The target is YobU, a putative transcriptional regulator from Oceanobacillus, possibly a single domain of it: MKQDKSAVNIKPLRMEKRPAFTLAGVSMITTNEAEQSGNGKIGSLFERFFTDNIGEKLDVNIREAGYYGCYFHYQQEEKGTYEIMLSVQIMEDSVVQNVEGIQTYTLPEATYAVFVTEKGPIAEKVPQAWAAIWEWQQLPENIRTFTGDFEYYAGDIDPANGQVEIYIAIE

The starting binder is a nanobody (VHH): DVQLQASGGGSVQAGGSLRLSCVASQNVDSFIFIGWYRQVPGSQRERVALINLMGIDYAGSVEGRFTISRDNAKNSIYLQMNNLKPEDSAVYYCRAYKKKDYWGQGTQVTVSS

This is the structural model for those sequences.
Amino acid sequence: MKQDKSAVNIKPLRMEKRPAFTLAGVSMITTNEAEQSGNGKIGSLFERFFTDNIGEKLDVNIREAGYYGCYFHYQQEEKGTYEIMLSVQIMEDSVVQNVEGIQTYTLPEATYAVFVTEKGPIAEKVPQAWAAIWEWQQLPENIRTFTGDFEYYAGDIDPANGQVEIYIAIE
Amino acid sequence: DVQLQASGGGSVQAGGSLRLSCVASQNVDSFIFIGWYRQVPGSQRERVALINLMGIDYAGSVEGRFTISRDNAKNSIYLQMNNLKPEDSAVYYCRAYKKKDYWGQGTQVTVSS
């Protein structure tokens, strides 16, 4: 995940319990250190997903139009490796394993602290929100579970002037 | 349909600086991603710097030396290239994606020892 060093004082808008659901897309393993030091690989996910027509390959298996940036398989919470997937929600019991390069992950039933970015250029606002989330999680009452966290991008989102919801799994 | 026009290439000594510009026919924040790629003859185009929905991404070989920026009033992105090295010599292309993949024409950067 990318962070902007500008201070953003964002608090969660709400807490929300969600049932398990499954995402499919393109993924890679990285670290926050690698993404911040220029050895990051997140940019390649955008190339792979959009220019390799992943949506067309998933076709009828897609449950709805929104996109998910999903963080999972944490090895040492935010300090270690994690898997990042640019993805869409798929229909329950979909079979997508015959499509080269497509990964799936099922997020378990969980409660989320939900943050909403300020309206504006989402490439700027998402990193600012993550910086605020890192401060927020330092409070002892805010206990992250690291079972899967995600950014939700509405299907009709305007990249120049939009809002992104960020879901942080908590106890 | 999107038009992209890259400019600012040229010849410079190692250690020098250049600034590339790419003018788009629409607001540069409206793209899913937009940025700079480069190509040396006989190689594939490689990503240099990209603005995407999750932020700004730089290739490791240019981190700390190159900076991508944007000016929405001019529908432009820039690549400030500092401390240039001979291995930075390439044709530089701007690329944008919104429903389709768009490429500008290249601009040559040549860095001499």

Residues are numbered sequentially along each chain, not by an antibody scheme. The site on the target comprises helical residues Ile42, Gly43, Ser44, Phe46, Glu47, Phe50, Thr51, Ile122, Ala123 and Val126, strand residues Tyr71, Glu151 and Tyr153, and loops at Gly38 to Gly40, Pro121, Pro159 and Ala160.

All structures and effects here come from comparing computed complexes, and none is measured. Each step is made on, and judged against, the template, meaning the best design so far. The first template is the starting nanobody, which the model cannot place confidently on the target.

## Step 1: Positions 31 and 55

Our model estimates that p.Phe31Tyr in CDR1 and p.Gly55Leu in CDR2 together diminish binding. The first adds a hydroxyl to an aromatic ring, and the second puts a bulky side chain at a flexible position. Neither template nor variant has a reliable pose, so contacts cannot explain the result. The template stands.

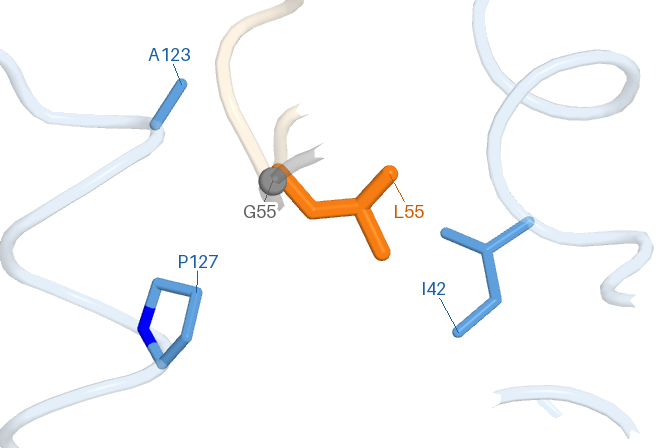
The p.Gly55Leu substitution with target Ile42, Ala123 and Pro127; close-ups show the old side chain in gray, the new in orange and target residues in blue. Dashes in these pictures mark polar contacts in a single prediction; the text goes by what most predictions agree on, which may be fewer bonds.

## Step 2: Positions 95 and 101

For p.Arg95Asn with p.Asp101Asn, both in CDR3, the short version is likely worse binding. Each exchanges a charge for a neutral amide. The binder's placement remains uncertain, leaving no structural explanation, and both substitutions are dropped.

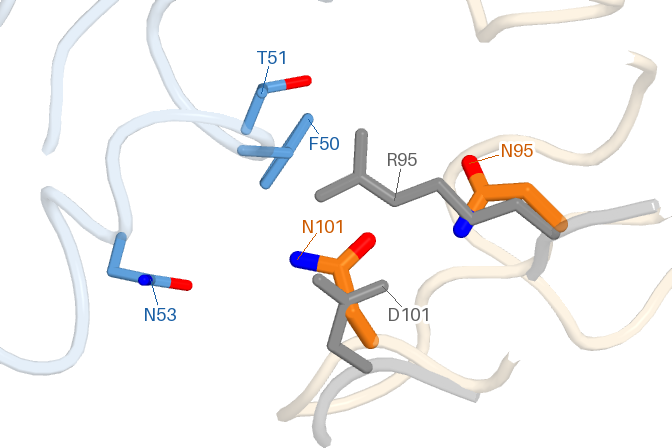
The p.Arg95Asn and p.Asp101Asn substitutions with target Phe50, Thr51 and Asn53, the old binder laid onto the new pose.

## Step 3: Positions 30, 52 and 54

When p.Ser30Ala in CDR1 and p.Asn52Thr and p.Met54Arg in CDR2 are introduced, the predicted complex is far tighter. A confident pose emerges. The binder's Arg54 packs against target Ile42, Phe46 and Val126, hydrogen-bonds to Tyr71 and forms a salt bridge with Glu151. Arginine suits such a pocket, with a hydrocarbon stem for the nonpolar walls and a charged tip for the polar partners.

Binder Thr52 rests on target Gly43 and Phe46, while binder Ala30 only grazes target Pro159 and Ala160. This step cannot divide the credit, and all three substitutions enter the template.

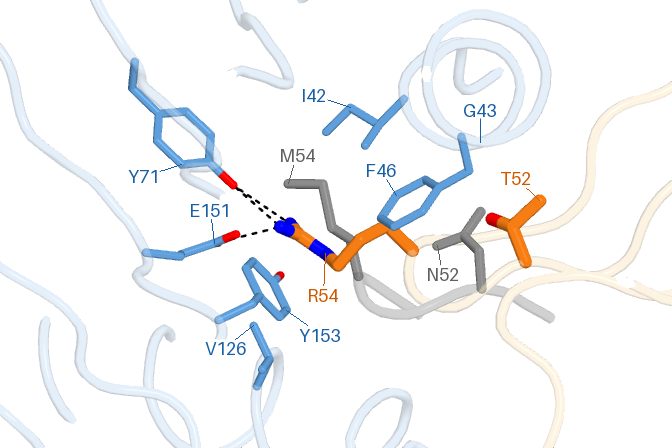
The p.Asn52Thr and p.Met54Arg substitutions with target Ile42, Gly43, Phe46, Tyr71, Val126 and Glu151.

## Step 4: Position 54

The p.Arg54Tyr substitution in CDR2 is predicted to hurt binding. Tyrosine packs against target Ile42, Phe46, Tyr71 and Glu151, and hydrogen-bonds to Glu151. However, arginine's salt bridge, its hydrogen bond to Tyr71 and its contact with Val126 are gone. A neutral hydroxyl seems an incomplete replacement for a positive charge here, and the template keeps Arg54.

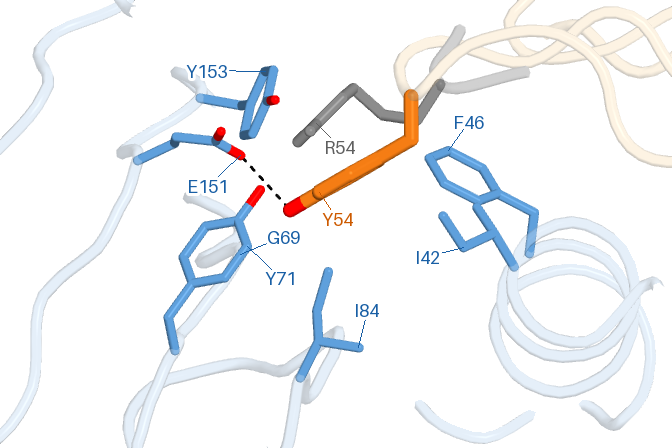
The p.Arg54Tyr substitution with target Ile42, Phe46, Tyr71 and Glu151.

## Step 5: Positions 53 and 97

Our model estimates that p.Leu53Val in CDR2 and p.Tyr97Arg in CDR3 together boost binding. The shorter Val53 retains leucine's contacts with target Phe46 and Pro159 but not Ile122. Binder Arg97 lies against target Phe50, as tyrosine did.

Elsewhere, binder Arg47 trades its salt bridge with target Glu47 for simple packing, and binder Thr52 leaves target Phe46. These mostly lost contacts do not account for the gain. Both substitutions are carried forward.

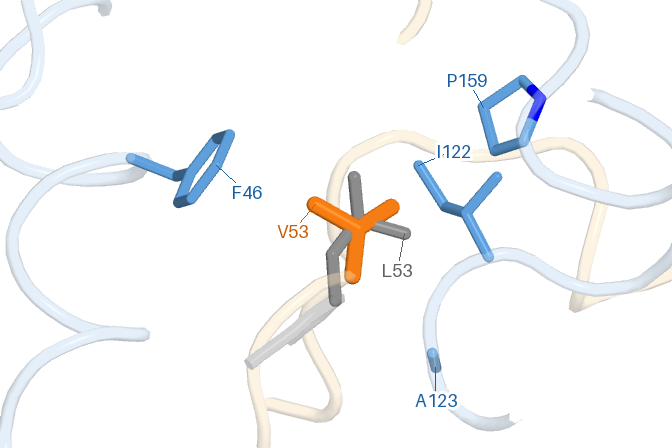
The p.Leu53Val substitution with target Phe46, Ile122, Ala123 and Pro159.

## Step 6: Positions 52 and 54

For p.Thr52Asn with p.Arg54Pro, both in CDR2, the likely result is far worse binding. The model no longer settles on a pose. Proline cannot supply arginine's reach toward target Tyr71 and Glu151, and it constrains the backbone. Asparagine also replaces the threonine resting on target Gly43, so either substitution could contribute. Neither is kept.

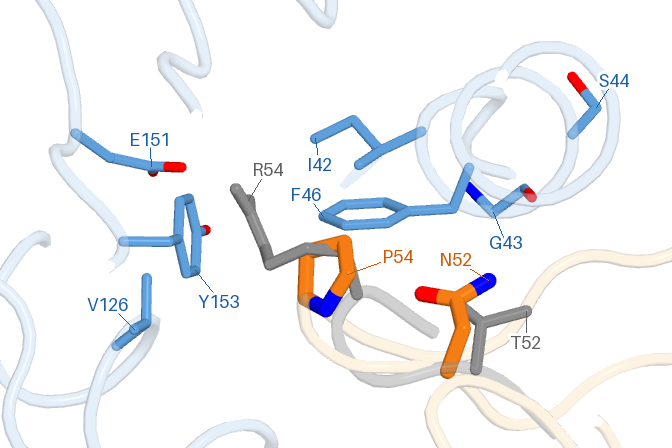
The p.Thr52Asn and p.Arg54Pro substitutions with target Ile42, Gly43, Phe46, Val126 and Glu151.

## Step 7: Positions 52 and 97

With p.Thr52Ile in CDR2 and p.Arg97Val in CDR3, the modelled complex is far weaker. The pose shifts. Binder Ile52 lies on target Ile42 and Phe46 instead of Gly43, and the short Val97 scarcely reaches target Phe50 and Thr51.

Binder Arg47 and Leu50 lose target Glu47, binder Asp57 moves from target Ser44 to Gly43, and binder Arg70 gains a salt bridge with target Glu124. Extra bulk at 52, reduced reach at 97 or both may displace the binder. The template is unchanged.

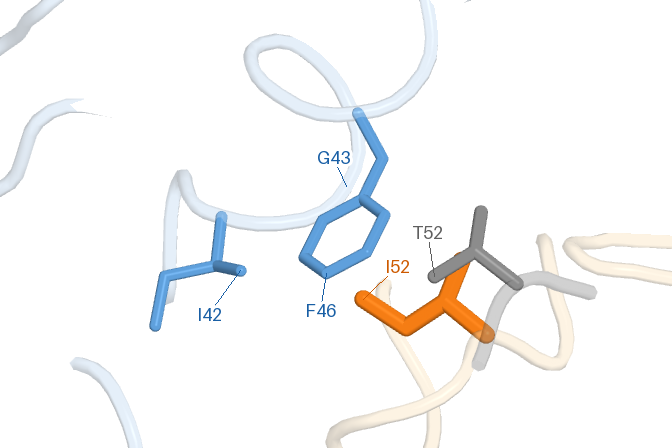
The p.Thr52Ile substitution with target Ile42, Gly43 and Phe46.

## Step 8: Positions 29 and 33

The CDR1 pair p.Asp29Gly and p.Phe33Ile is predicted to hurt binding greatly. Binder Asp29 packs against target Ala160 and shares a backbone-to-backbone hydrogen bond with it, whereas glycine only brushes target Asp158 and Pro159. Glycine has the same bonding groups in its backbone, but its flexibility may let the loop slip.

Binder Ile33 keeps phenylalanine's contact with target Phe46 but touches Phe50 in place of Glu47. Binder Arg95 also loses its salt bridge with target Glu47. New packing and a hydrogen bond between binder Arg54 and target Tyr153 apparently do not compensate, and the pair is discarded.

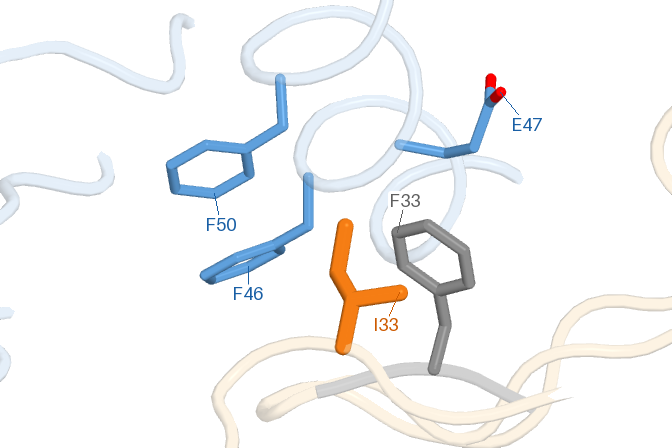
The p.Phe33Ile substitution with target Phe46, Glu47 and Phe50.

## Step 9: Position 54

Our model estimates that p.Arg54Thr sharply diminishes binding. Threonine touches target Ile42 and hydrogen-bonds to the backbone of Gly43, but misses Phe46, Tyr71, Val126 and Glu151. Binder Phe33 also loses target Phe46, although binder Asp57 gains a hydrogen bond to target Ser44. This lone substitution suggests that a short, neutral side chain cannot satisfy the pocket. Arg54 stays.

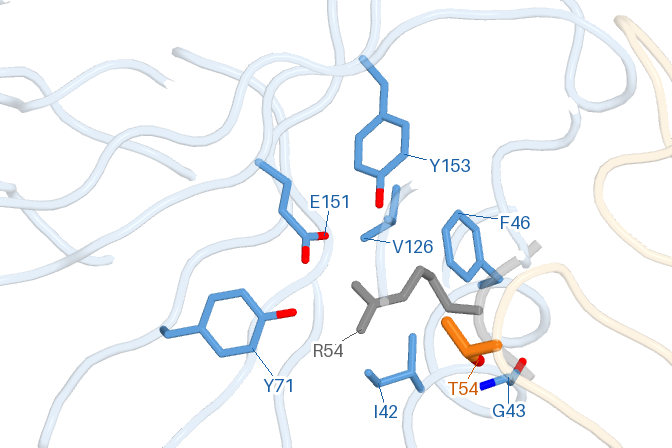
The p.Arg54Thr substitution with target Ile42, Gly43, Phe46, Tyr71, Val126 and Glu151.

## Step 10: Position 54

On the present template, the short version for p.Arg54Tyr is likely far worse binding. The ring packs against target Ile42, Phe46, Leu86 and Glu151, again with a hydrogen bond to Glu151 instead of a salt bridge.

Binder Arg47 regains its salt bridge with target Glu47, and binder Val53 and Asp57 pick up target Ala123 and Gly43, respectively. Even so, tyrosine falls short on both templates, which suggests that filling the pocket matters less than also matching its charge. The template retains arginine.

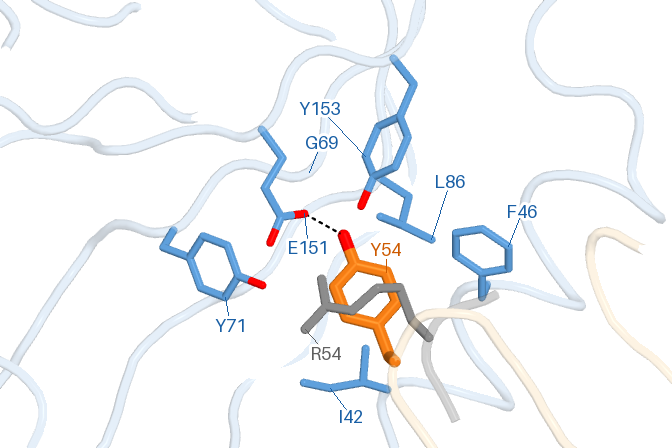
The p.Arg54Tyr substitution with target Ile42, Phe46, Tyr71, Leu86 and Glu151.

## Step 11: Positions 29, 33 and 97

When p.Asp29Val and p.Phe33Lys in CDR1 and p.Arg97Trp in CDR3 are introduced, the predicted complex is far weaker. No dependable pose remains. Lysine removes the ring that lay on target Phe46 and Glu47, valine alters the residue bonded to target Ala160, and tryptophan adds bulk where arginine met target Phe50. Their effects cannot be separated, and none is retained.

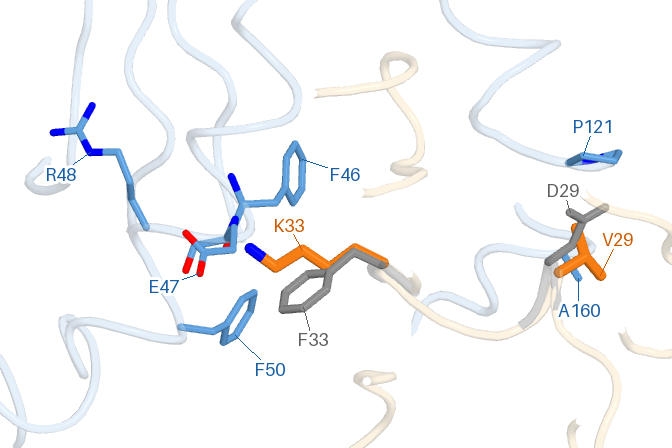
The p.Asp29Val and p.Phe33Lys substitutions with target Phe46, Glu47, Phe50 and Ala160, the variant laid onto the earlier design's pose.

## Step 12: Positions 29, 50 and 52

Combining p.Asp29Gln in CDR1 with p.Leu50Phe and p.Thr52Ile in CDR2 is expected to hurt binding severely. The binder's position becomes uncertain. All three side chains grow at places that already touch the target, at Ala160, Glu47 and Gly43 respectively, so crowding is plausible. Ile52 also features in step 7, though never alone. The template stands.

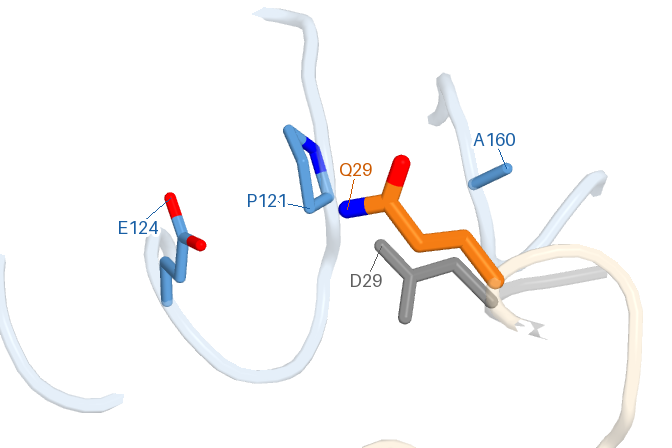
The p.Asp29Gln substitution with target Pro121, Glu124 and Ala160.

## Step 13: Positions 31 and 95

Our model estimates that p.Phe31Ala in CDR1 and p.Arg95Asn in CDR3 together greatly diminish binding. Binder position 31 only skims target Pro159 with either side chain. Binder Arg95, however, forms a salt bridge with target Glu47 and a hydrogen bond to Thr51, while the shorter, neutral asparagine makes no lasting contact.

Binder Asp29 loses its backbone bond to target Ala160 and binder Arg47 leaves target Glu47, while binder Val53 and Arg54 gain packing on target Tyr153. Losing Arg95 is the most evident explanation, but Phe31 may also support the shape of CDR1. Both substitutions are set aside.

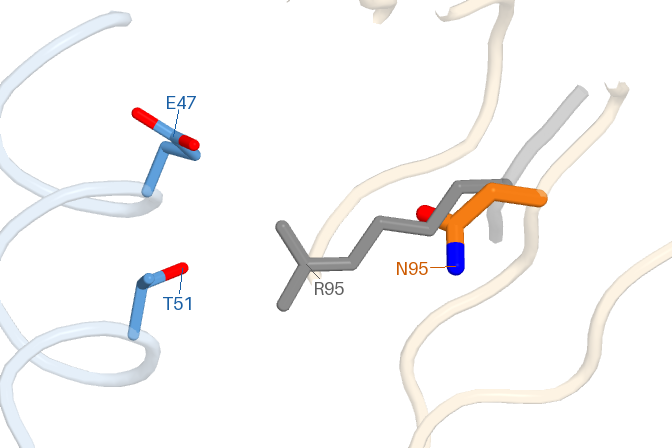
The p.Arg95Asn substitution with target Glu47 and Thr51.

## Step 14: Positions 33 and 57

For p.Phe33Trp in CDR1 with p.Asp57Glu in CDR2, the likely outcome is much worse binding. The model cannot dock the variant with confidence. Both substitutions preserve chemical class but add size, where binder Phe33 meets target Phe46 and Glu47 and binder Asp57 meets target Ser44. Either position may lack room, and the template is unchanged.

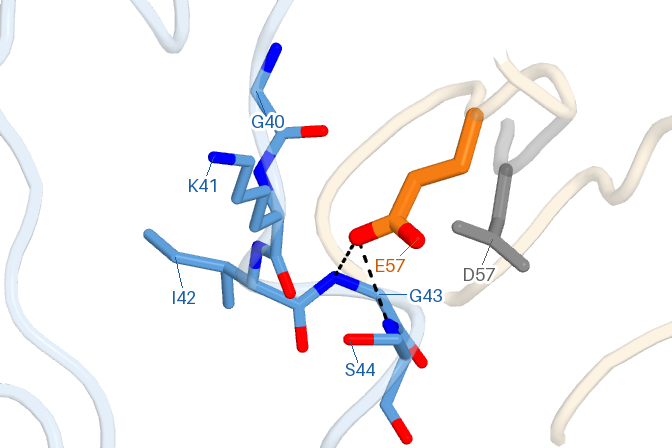
The p.Asp57Glu substitution with target residues Gly40 to Ser44.

## Step 15: Position 97

When p.Arg97Tyr is introduced in CDR3, the predicted complex is about as tight as before. Either side chain packs against target Phe50, and the loss of contact between binder Arg47 and target Glu47 appears to cost little. Because this reverses half of step 5, it points to p.Leu53Val as the main source of that gain. The template keeps Arg97.

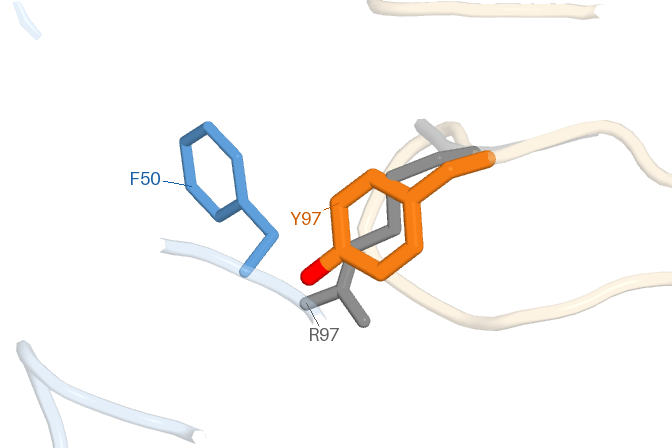
The p.Arg97Tyr substitution with target Phe50.

## Step 16: Position 57

The p.Asp57Ser substitution in CDR2 is predicted to help binding. Aspartate packs against target Ser44, whereas serine only lightly touches Asn39, Gly40 and Ser44. The gains lie nearby: binder Tyr58 packs against target Asn39 and hydrogen-bonds to it through the backbone, and binder Glu63 also reaches Asn39. Binder Arg47 loses target Glu47. A smaller, uncharged residue probably lets this stretch of the binder approach the target loop. Ser57 joins the template.

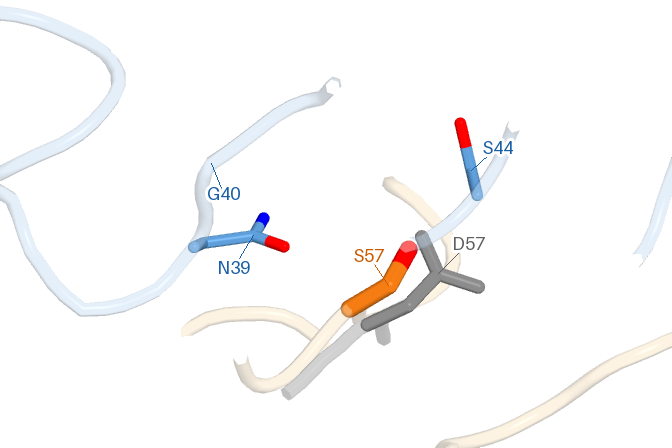
The p.Asp57Ser substitution with target Asn39, Gly40 and Ser44.

## The resulting design

The best design carries p.Ser30Ala, p.Asn52Thr, p.Leu53Val, p.Met54Arg, p.Asp57Ser and p.Tyr97Arg. It has a confident modelled interface and is predicted to bind far better than the starting nanobody.

Its sequence is: DVQLQASGGGSVQAGGSLRLSCVASQNVDAFIFIGWYRQVPGSQRERVALITVRGISYAGSVEGRFTISRDNAKNSIYLQMNNLKPEDSAVYYCRARKKKDYWGQGTQVTVSS

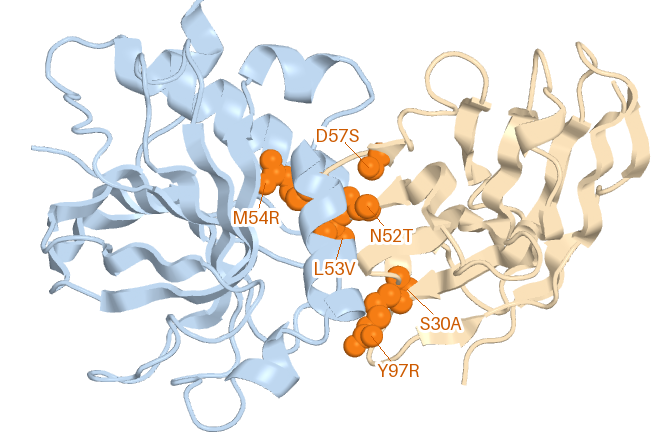
The whole final complex, with the target in pale blue, the binder in pale orange and side chains that differ from the start as orange spheres.

## What the target favors

The predictions most clearly favor arginine at binder position 54, long enough to pack along target Ile42, Phe46 and Val126 and reach Tyr71 and Glu151. Beside it they favor compact residues: Thr52 over target Gly43, Val53 against target Phe46, Ile122 and Pro159, and Ser57, which appears to let binder Tyr58 and Glu63 hydrogen-bond to target Asn39.

The target's helical face takes nonpolar side chains, with binder Ile32 on Phe46 and Phe50 and binder Phe33 on Phe46 and Glu47. Target Glu47 also receives packing from binder Leu50, a hydrogen bond from framework Tyr37 and a salt bridge from Arg95, which additionally bonds to target Thr51. Binder position 97 accepts arginine or tyrosine against target Phe50, and binder Asp29 holds target Ala160 through its backbone.

Above all, the predictions argue against tyrosine or threonine at binder position 54. More tentatively, since these substitutions come only in combinations, they disfavor shortening Arg95, replacing Asp29 or Phe33, and adding bulk at 50, 52 or 57.